# Fitting a nanobody to a chagasin family inhibitor

How do you grip a protein surface where exposed hydrophobic side chains lie beside acids and arginines? A binder has to cover the greasy part without leaving the nearby charges stranded. That is the problem posed by our target, a chagasin family peptidase inhibitor I42 from Nocardioides, possibly one domain of it. Every structure and outcome here is a computer prediction, untested at the bench.

The target: MSSTRPRVHVVEDPAAGQVVELSAGSQLELRFRRRFSGGTWQVSGRPGHLVPLVEDSHEITFLVFSGPGEGHEAPLRLVRRRDTQGDPYEVRELRVVCAG

The starting nanobody: QVQLQESGGGLVQAGDSLRLSCAASGRDLSRDMMGWFRQAPGKEREFVAASGRSTYYADSVKGRFTISRNNAKNTVYLQMNSLKPEDTAVYYCVAFIREFDPSRGHPAFYMYWGQGTQVTVSS

Predicted structure:
């Protein structure tokens, strides 16, 4: 049985509206700057072809796969909250495009 | 040296159920994400379901397929209900194992694949 070394796309501090072009079977790693004042990024919506592998306060990693077209149009929606029960104070939506 | 072995595939009629199993050896995978992909003839391999801290499903199988695990047996299962001819494919088990990637100088999730099991759904 074989293993596959992953292709990893790294996006530091993703910007609102950013378009990220990825290949099928790759991984998307989002990295966020640490902030003195706190707050954490969370996924509130994702296209169906992204599966979270890691989701913590500083790093979110997804497996990227090519589906039959479903879910490709949905944005990757990231929200930032000061605590888990509060309203988000920052929202960023990314468009993920799978080119392969 | 992770090895994955799928079983439970076969030929069934539309509307039937099948349960796939994937037994892992060489590593206790209870803390690793495991899942299922499938590949129909002439198509690319597509995601079906994954089980880690949570469970995830492709839209095309939600409500019909259920992924589950027995960590004591180091085994993941895919219960497939209400099968359709469109579900015909080779089903592959996969494990995602975080390993150091020397080309990046950072960990990445390596994918370990089984050999696949054929599921054929006739109309």
């Amino acid at each position: 049985m074989s293993s596959t070394r992953p292709r990893v796309h790294v996006v530091e501090d993703p910007a609102a509206g950013q378009v990220v072009e990825l290949s099928a079977g790759s991984q998307l790693e989002l990295r966020f700057r640490r902030r003195f004042s706190g707050g954490t990024w969370q996924v509130s919506g994702r296209p169906g072809h992204l599966v979270p592998l890691v989701e913590d306060s500083h790093e979110i990693t997804f497996l990227v796969f090519s589906g039959p077209g479903e879910g490709h149009e949905a944005p990757l929606r990231l929200v930032r909250r000061r605590d888990t029960q509060g309203d988000p104070y920052e929202v960023r939506e990314l468009r993920v495009v799978c080119a392969g | 040296q992770v090895q994955l072995q799928e079983s439970g595939g076969g030929l069934v009629q539309a509307g039937d159920s099948l349960r796939l199993s994937c037994a892992a050896s060489g590593r206790d995978l209870s803390r690793d994400m495991m899942g299922w992909f499938r590949q129909a003839p002439g198509k690319e391999r597509e995601f079906v379901a994954a089980s880690g801290r949570s469970t995830y499903y492709a839209d095309s199988v939600k409500g019909r397929f259920t992924i589950s695990r027995n960590n004591a047996k180091n085994t993941v299962y895919l219960q497939m209900n209400s099968l359709k001819p469109e579900d015909t494919a080779v089903y592959y088990c996969v494990a995602f194992i975080r390993e150091f990637d020397p080309s990046r100088g950072h960990p990445a999730f390596y994918m370990y694949w089984g050999q696949g099991t054929q599921v054929t759904v006739s109309s």

Numbering runs sequentially along each chain, with no antibody scheme. Mutations are always in the nanobody, and each round builds on, and is compared with, the running best.

## Round 1: A50->F/R104->Y

A50 in CDR2 grazes target V51. R104 in CDR3 touches target V8 and pairs with E29, near the like charge of R31.

The modelled interface is essentially unchanged, so we keep the starting design. F50 reaches target V51 and L63, while Y104 retains only V8. Added packing may offset the lost salt bridge.

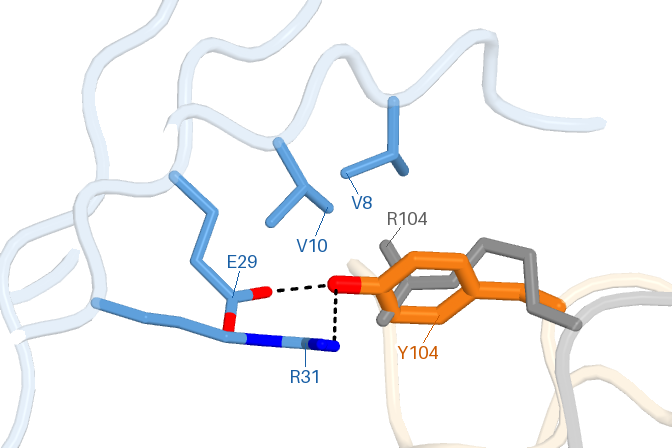
R104->Y beside target V8, V10, E29 and R31, with the old side chain gray, the new one orange and target residues blue. These views use one predicted model apiece and draw its polar contacts as dashes; a bond that most other predictions lack is treated as absent in the text.

## Round 2: F96->L/S103->A

Both sit in CDR3: F96 rests on target L53 and L63, and S103 hydrogen-bonds to target R5.

Predicted affinity holds level, and neither mutation is kept. L96 covers the same leucines, while A103 only brushes R5, suggesting that the hydrogen bond is dispensable.

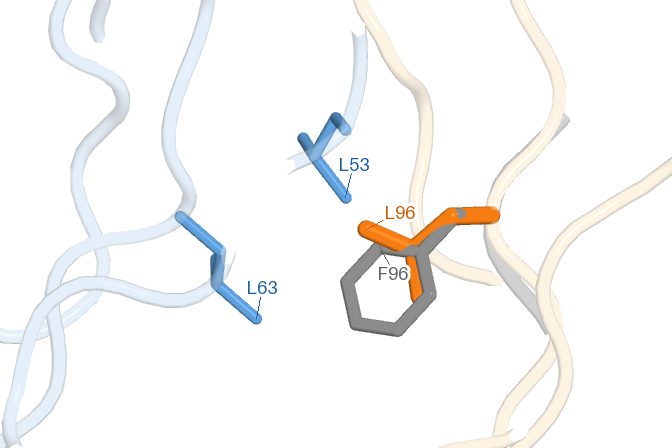
F96->L with target L53 and L63.

## Round 3: F96->Y/F109->M

F96 lies against the target's leucines. F109, also in CDR3, covers target L53, V54 and T61, and its backbone bonds to Q27.

The pair is predicted to destabilize the complex severely and is dropped. No reliable binding arrangement emerges, so contacts cannot tell us why.

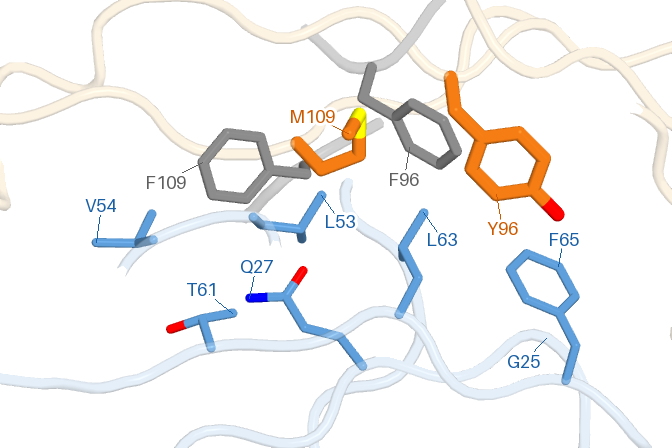
F96->Y/F109->M near target Q27, L53, V54, T61 and L63.

## Round 4: F109->I/Y110->V

We return to F109, on target L53, V54 and T61, along with Y110, which leans on target R5 and P6.

The modelled interface improves, giving a new running best. I109 preserves the phenylalanine's contacts, and V110 keeps R5 alone. Nanobody R98 and E99 gain salt bridges to target D56 and R5, respectively, although S103 and A108 lose contacts. Perhaps the smaller side chains together let CDR3 settle differently.

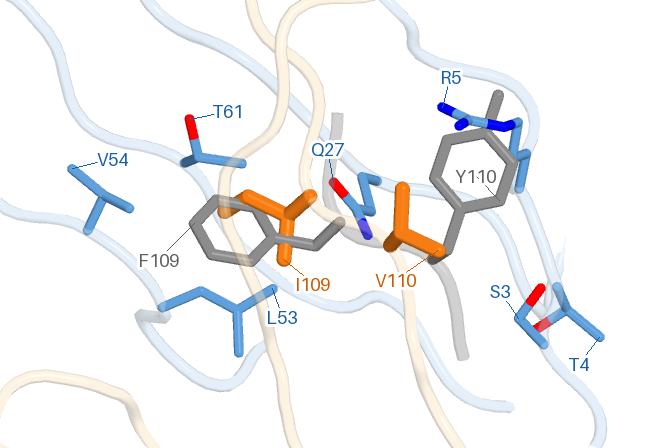
F109->I/Y110->V among target R5, Q27, L53, V54 and T61.

## Round 5: G52->R/V110->I

G52 in CDR2 has no lasting contact, and V110 sits against target R5.

This combination is expected to enhance affinity, and we carry it forward. R52 just reaches target L53, and I110 stays on R5. Nanobody M33, R98 and W113 add packing on target V51, V54 and S2, respectively, while E99 loses its bridge. The gain may come from these scattered adjustments.

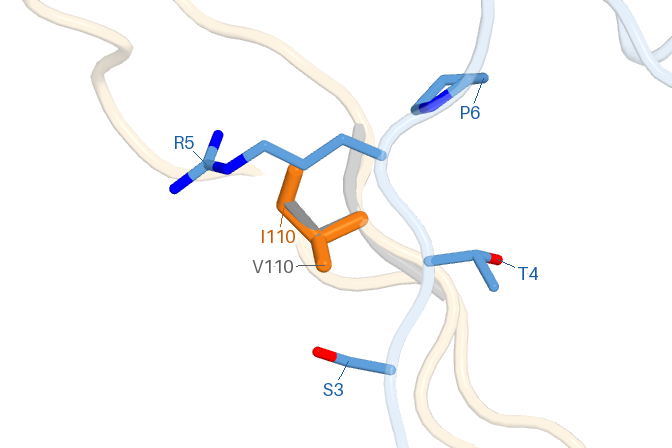
V110->I alongside target S3, T4, R5 and P6.

## Round 6: M33->T/I109->V

M33 in CDR1 contacts target V51 and L53, while I109 spans target L53, V54 and T61.

These mutations are predicted to stabilize the complex and join the running best. Both smaller residues now pack only on L53, and the backbone bond to target Q27 survives. Nanobody R52 settles onto L53 and pairs with target E55, so trimming plausibly makes room for the arginine.

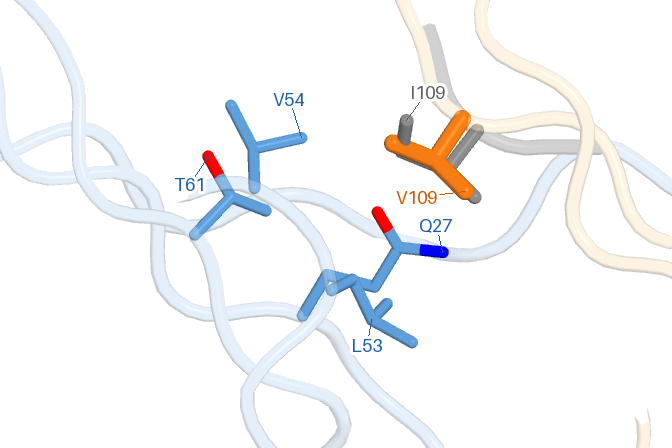
I109->V facing target Q27, L53, V54 and T61.

## Round 7: A58->T/H106->R

A58 in CDR2 skims target F65. H106 in CDR3 hydrogen-bonds to target E29 and E59 and rests on R31.

We see no real change in predicted affinity, and the running best stands. T58 remains peripheral. R106 forms salt bridges with both glutamates, but repulsion from R31 may cancel the benefit.

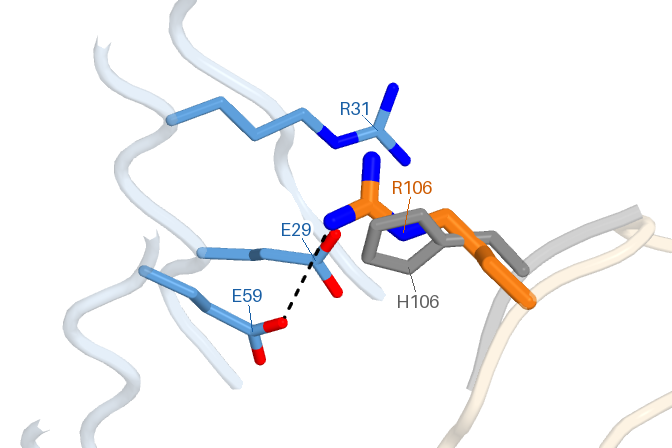
H106->R amid target E29, R31 and E59.

## Round 8: F96->Y/H106->R

F96 covers target L53 and L63, and H106 sits among target E29, R31 and E59.

The modelled interface deteriorates, so the pair is discarded. R106 repeats its salt bridges and Y96 still touches both leucines, but nanobody V109 slips from target L53 toward Q27. Since R106 seemed harmless before, suspicion falls on tyrosine's hydroxyl in a nonpolar patch.

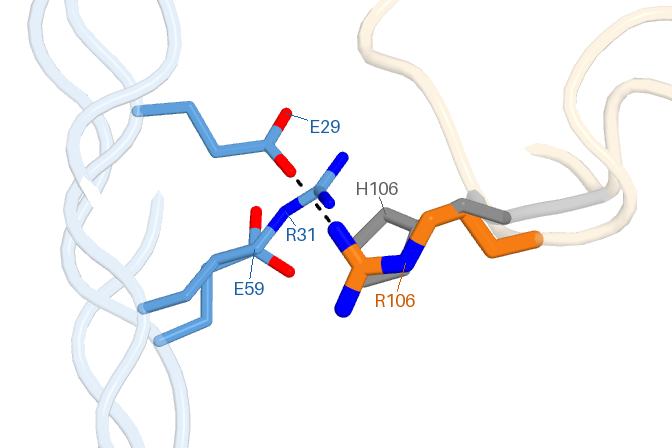
H106->R with target E29, R31 and E59.

## Round 9: A58->D/Y112->F

A58 is at the edge of target F65, and Y112 in CDR3 lies on target S3.

Expected affinity stays about where it was, as does the running best. D58 grazes target F65 and S66, F112 keeps S3, and nanobody F37 loses target L63. The hydroxyl at 112 appears unnecessary.

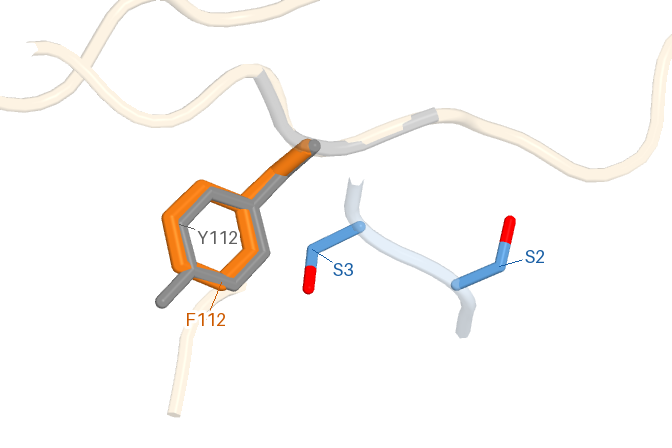
Y112->F next to target S2 and S3.

## Round 10: R98->K/Y112->E

R98 in CDR3 lies across target V54 and bridges to D56 and E59. Y112 contacts target S3.

The swap is expected to reduce affinity, and we leave it behind. K98 keeps V54 and D56 but misses E59, E112 still meets S3, and nanobody V109 leaves target L53. Arginine's broad head may span the acids better, though losing the ring at 112 could also matter.

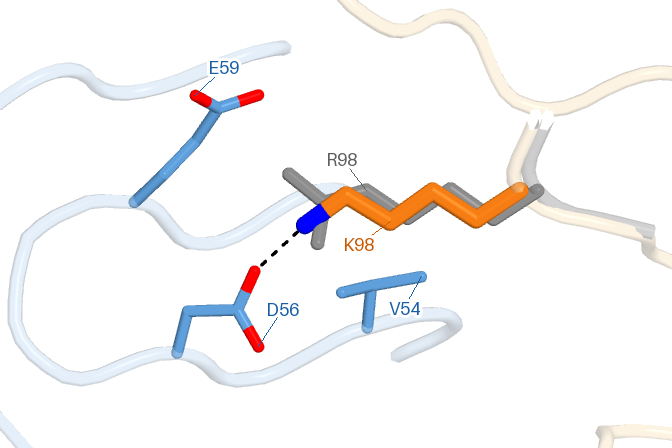
R98->K opposite target V54, D56 and E59.

## Round 11: T33->L/M111->T

T33 touches target L53. M111 in CDR3 rests on target P6 and bonds backbone to backbone with T4.

Here the modelled interface deteriorates sharply, and both are rejected. L33 adds target V51, but nanobody R52 loses target L53 and F47 loses L63. T111 keeps the backbone bond without P6. Crowding at 33, lost packing at 111, or both could be responsible.

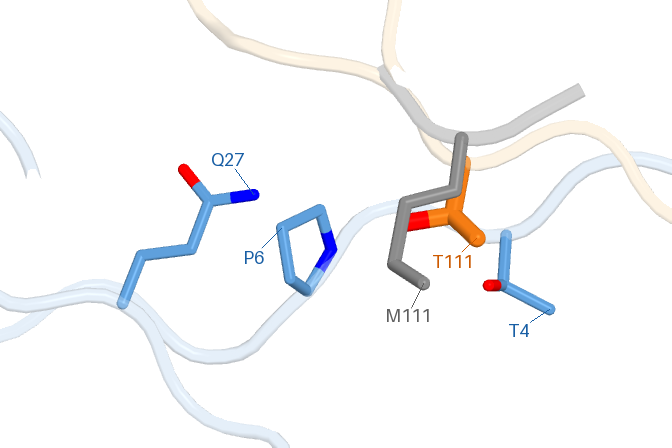
M111->T near target T4, P6 and Q27.

## Round 12: Y56->V/H106->N

Y56 in CDR2 spreads over target R46, V51 and P52, while H106 bonds to target E29 and E59.

A large loss of affinity is predicted, so the running best remains. V56 contacts target V51 and F65 instead, N106 loses the glutamates, and nanobody R52 comes off target L53. The design probably suffers from loosening separate parts of the interface at once.

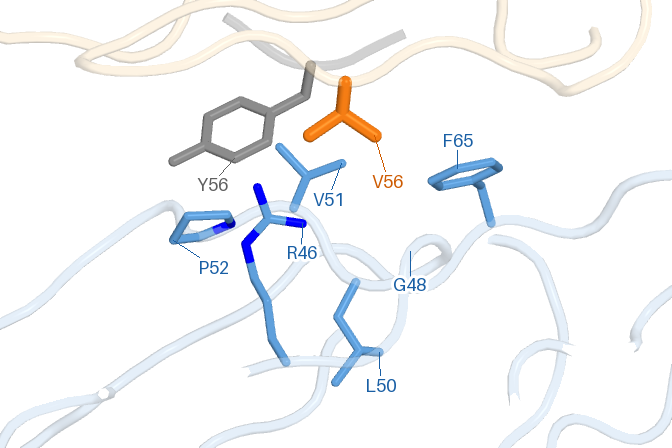
Y56->V with target R46, V51, P52 and F65.

## Round 13: R104->D/V109->F

R104 pairs with target E29, and V109 nestles against target L53.

The complex is predicted to be strongly destabilized, and we keep neither. D104 gives up E29, and F109 regains target V54 and T61, but the nanobody shifts, pulling its F37 and F47 off target L63. An acid may be unwelcome near E29, or the ring may no longer fit.

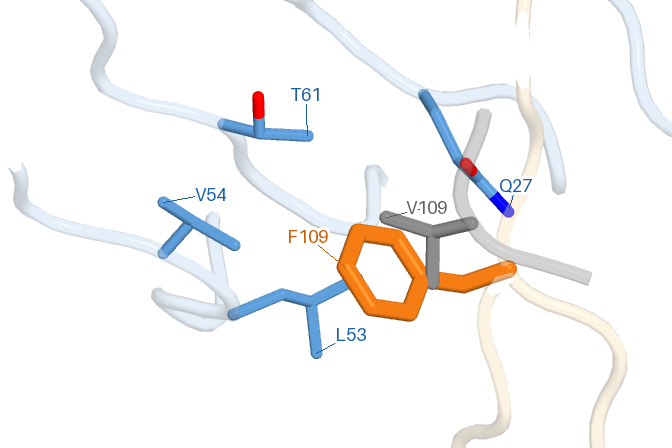
V109->F against target Q27, L53, V54 and T61.

## Round 14: R53->L/Y112->G

The nanobody's R53, in CDR2, brushes target E55, while Y112 covers target S3.

Modelled affinity falls, and the pair is set aside. The new leucine finds no stable partner, and G112 only skims the target's N terminus. Nanobody R52 and V109 lose target L53, and H106 loses E29. Glycine's flexibility may unsettle CDR3.

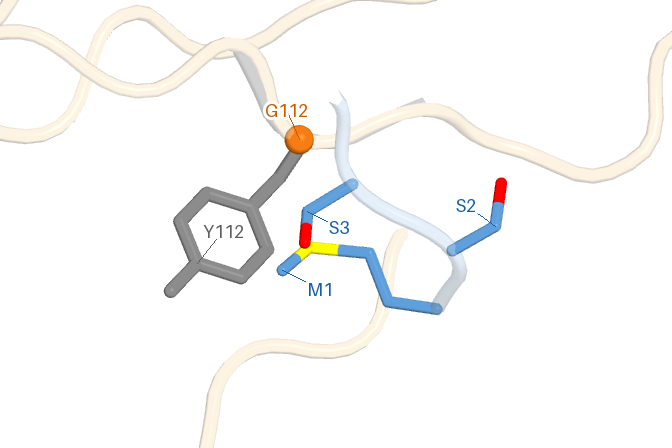
Y112->G by target M1, S2 and S3.

## Round 15: F96->L/Y112->V

F96 sits on target L53 and L63, and Y112 on target S3.

This is expected to reduce affinity greatly and is not adopted. There is no dependable bound structure to inspect. L96 was tolerated in round 2, which casts suspicion on V112, but the surrounding design has changed since then.

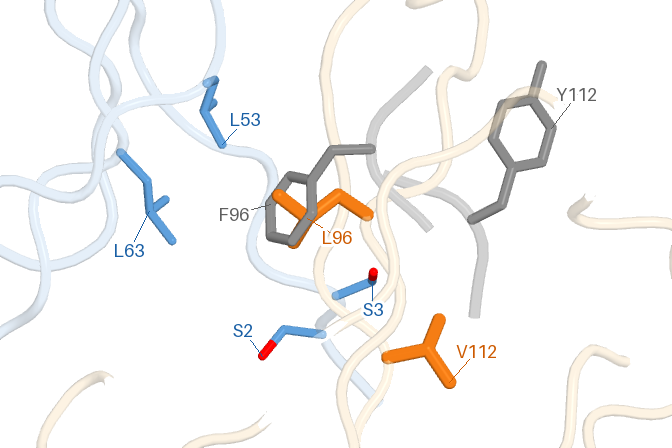
F96->L/Y112->V with target S2, S3, L53 and L63.

## Round 16: F96->W/M111->L

F96 contacts the target's leucines, and M111 engages target T4 and P6.

The modelled interface deteriorates badly, leaving the running best in place. L111 preserves the methionine's contacts, but W96 trades target L53 for F65. Nanobody F47, R98 and H106 lose target L63, D56 and E29, respectively. Tryptophan's bulk is the likelier cause.

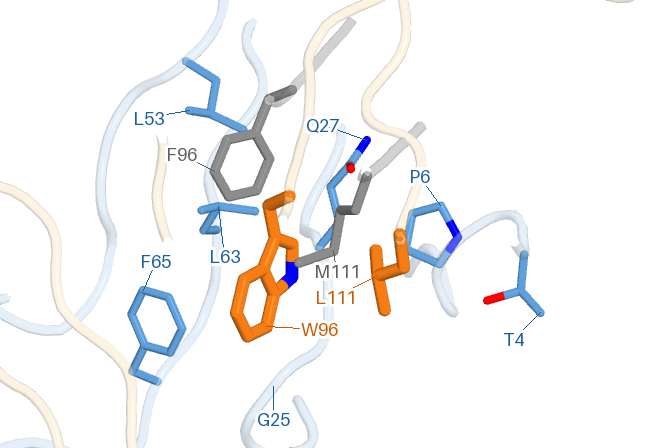
F96->W/M111->L around target T4, P6, L53, L63 and F65.

## What this target wants

The best design comes from round 6 and carries M33->T/G52->R/F109->V/Y110->I. Its interface is confidently modelled and predicted to be far better than the starting one.

Its sequence: QVQLQESGGGLVQAGDSLRLSCAASGRDLSRDTMGWFRQAPGKEREFVAASRRSTYYADSVKGRFTISRNNAKNTVYLQMNSLKPEDTAVYYCVAFIREFDPSRGHPAVIMYWGQGTQVTVSS

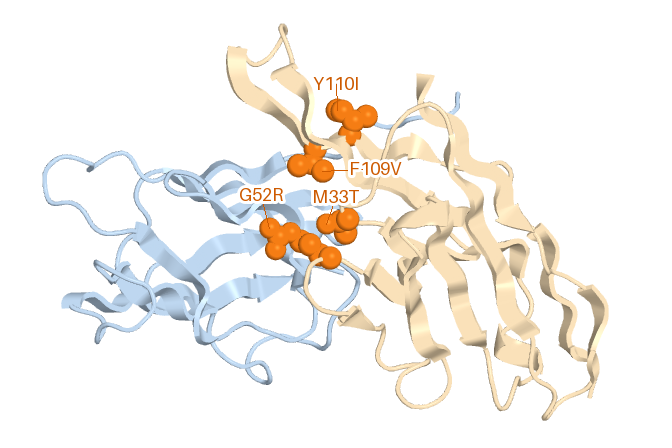
The final complex, with the target pale blue, the nanobody pale orange and side chains that differ from the start as orange spheres.

Because mutations came in pairs, individual preferences remain inferences. The predictions favor covering target V51, L53, L63 and F65 with nanobody F37, F47, Y56 and F96, with compact residues at 33 and 109 that appear to leave room for R52.

Around that patch, they favor matched polar partners: nanobody R52 for target E55, R98 for D56 and E59, R104 and H106 for E29, and D101 for R5. Along the target's N terminus, they favor aliphatic side chains at nanobody 110 and 111, an aromatic ring at 112, and backbone hydrogen bonds from M111 and W113.

The changes to avoid, each seen in a pair predicted to weaken binding, are tyrosine or tryptophan at 96, renewed bulk at 33 or 109, an acid at 104, and shorter side chains at 56, 98, 106 or 111.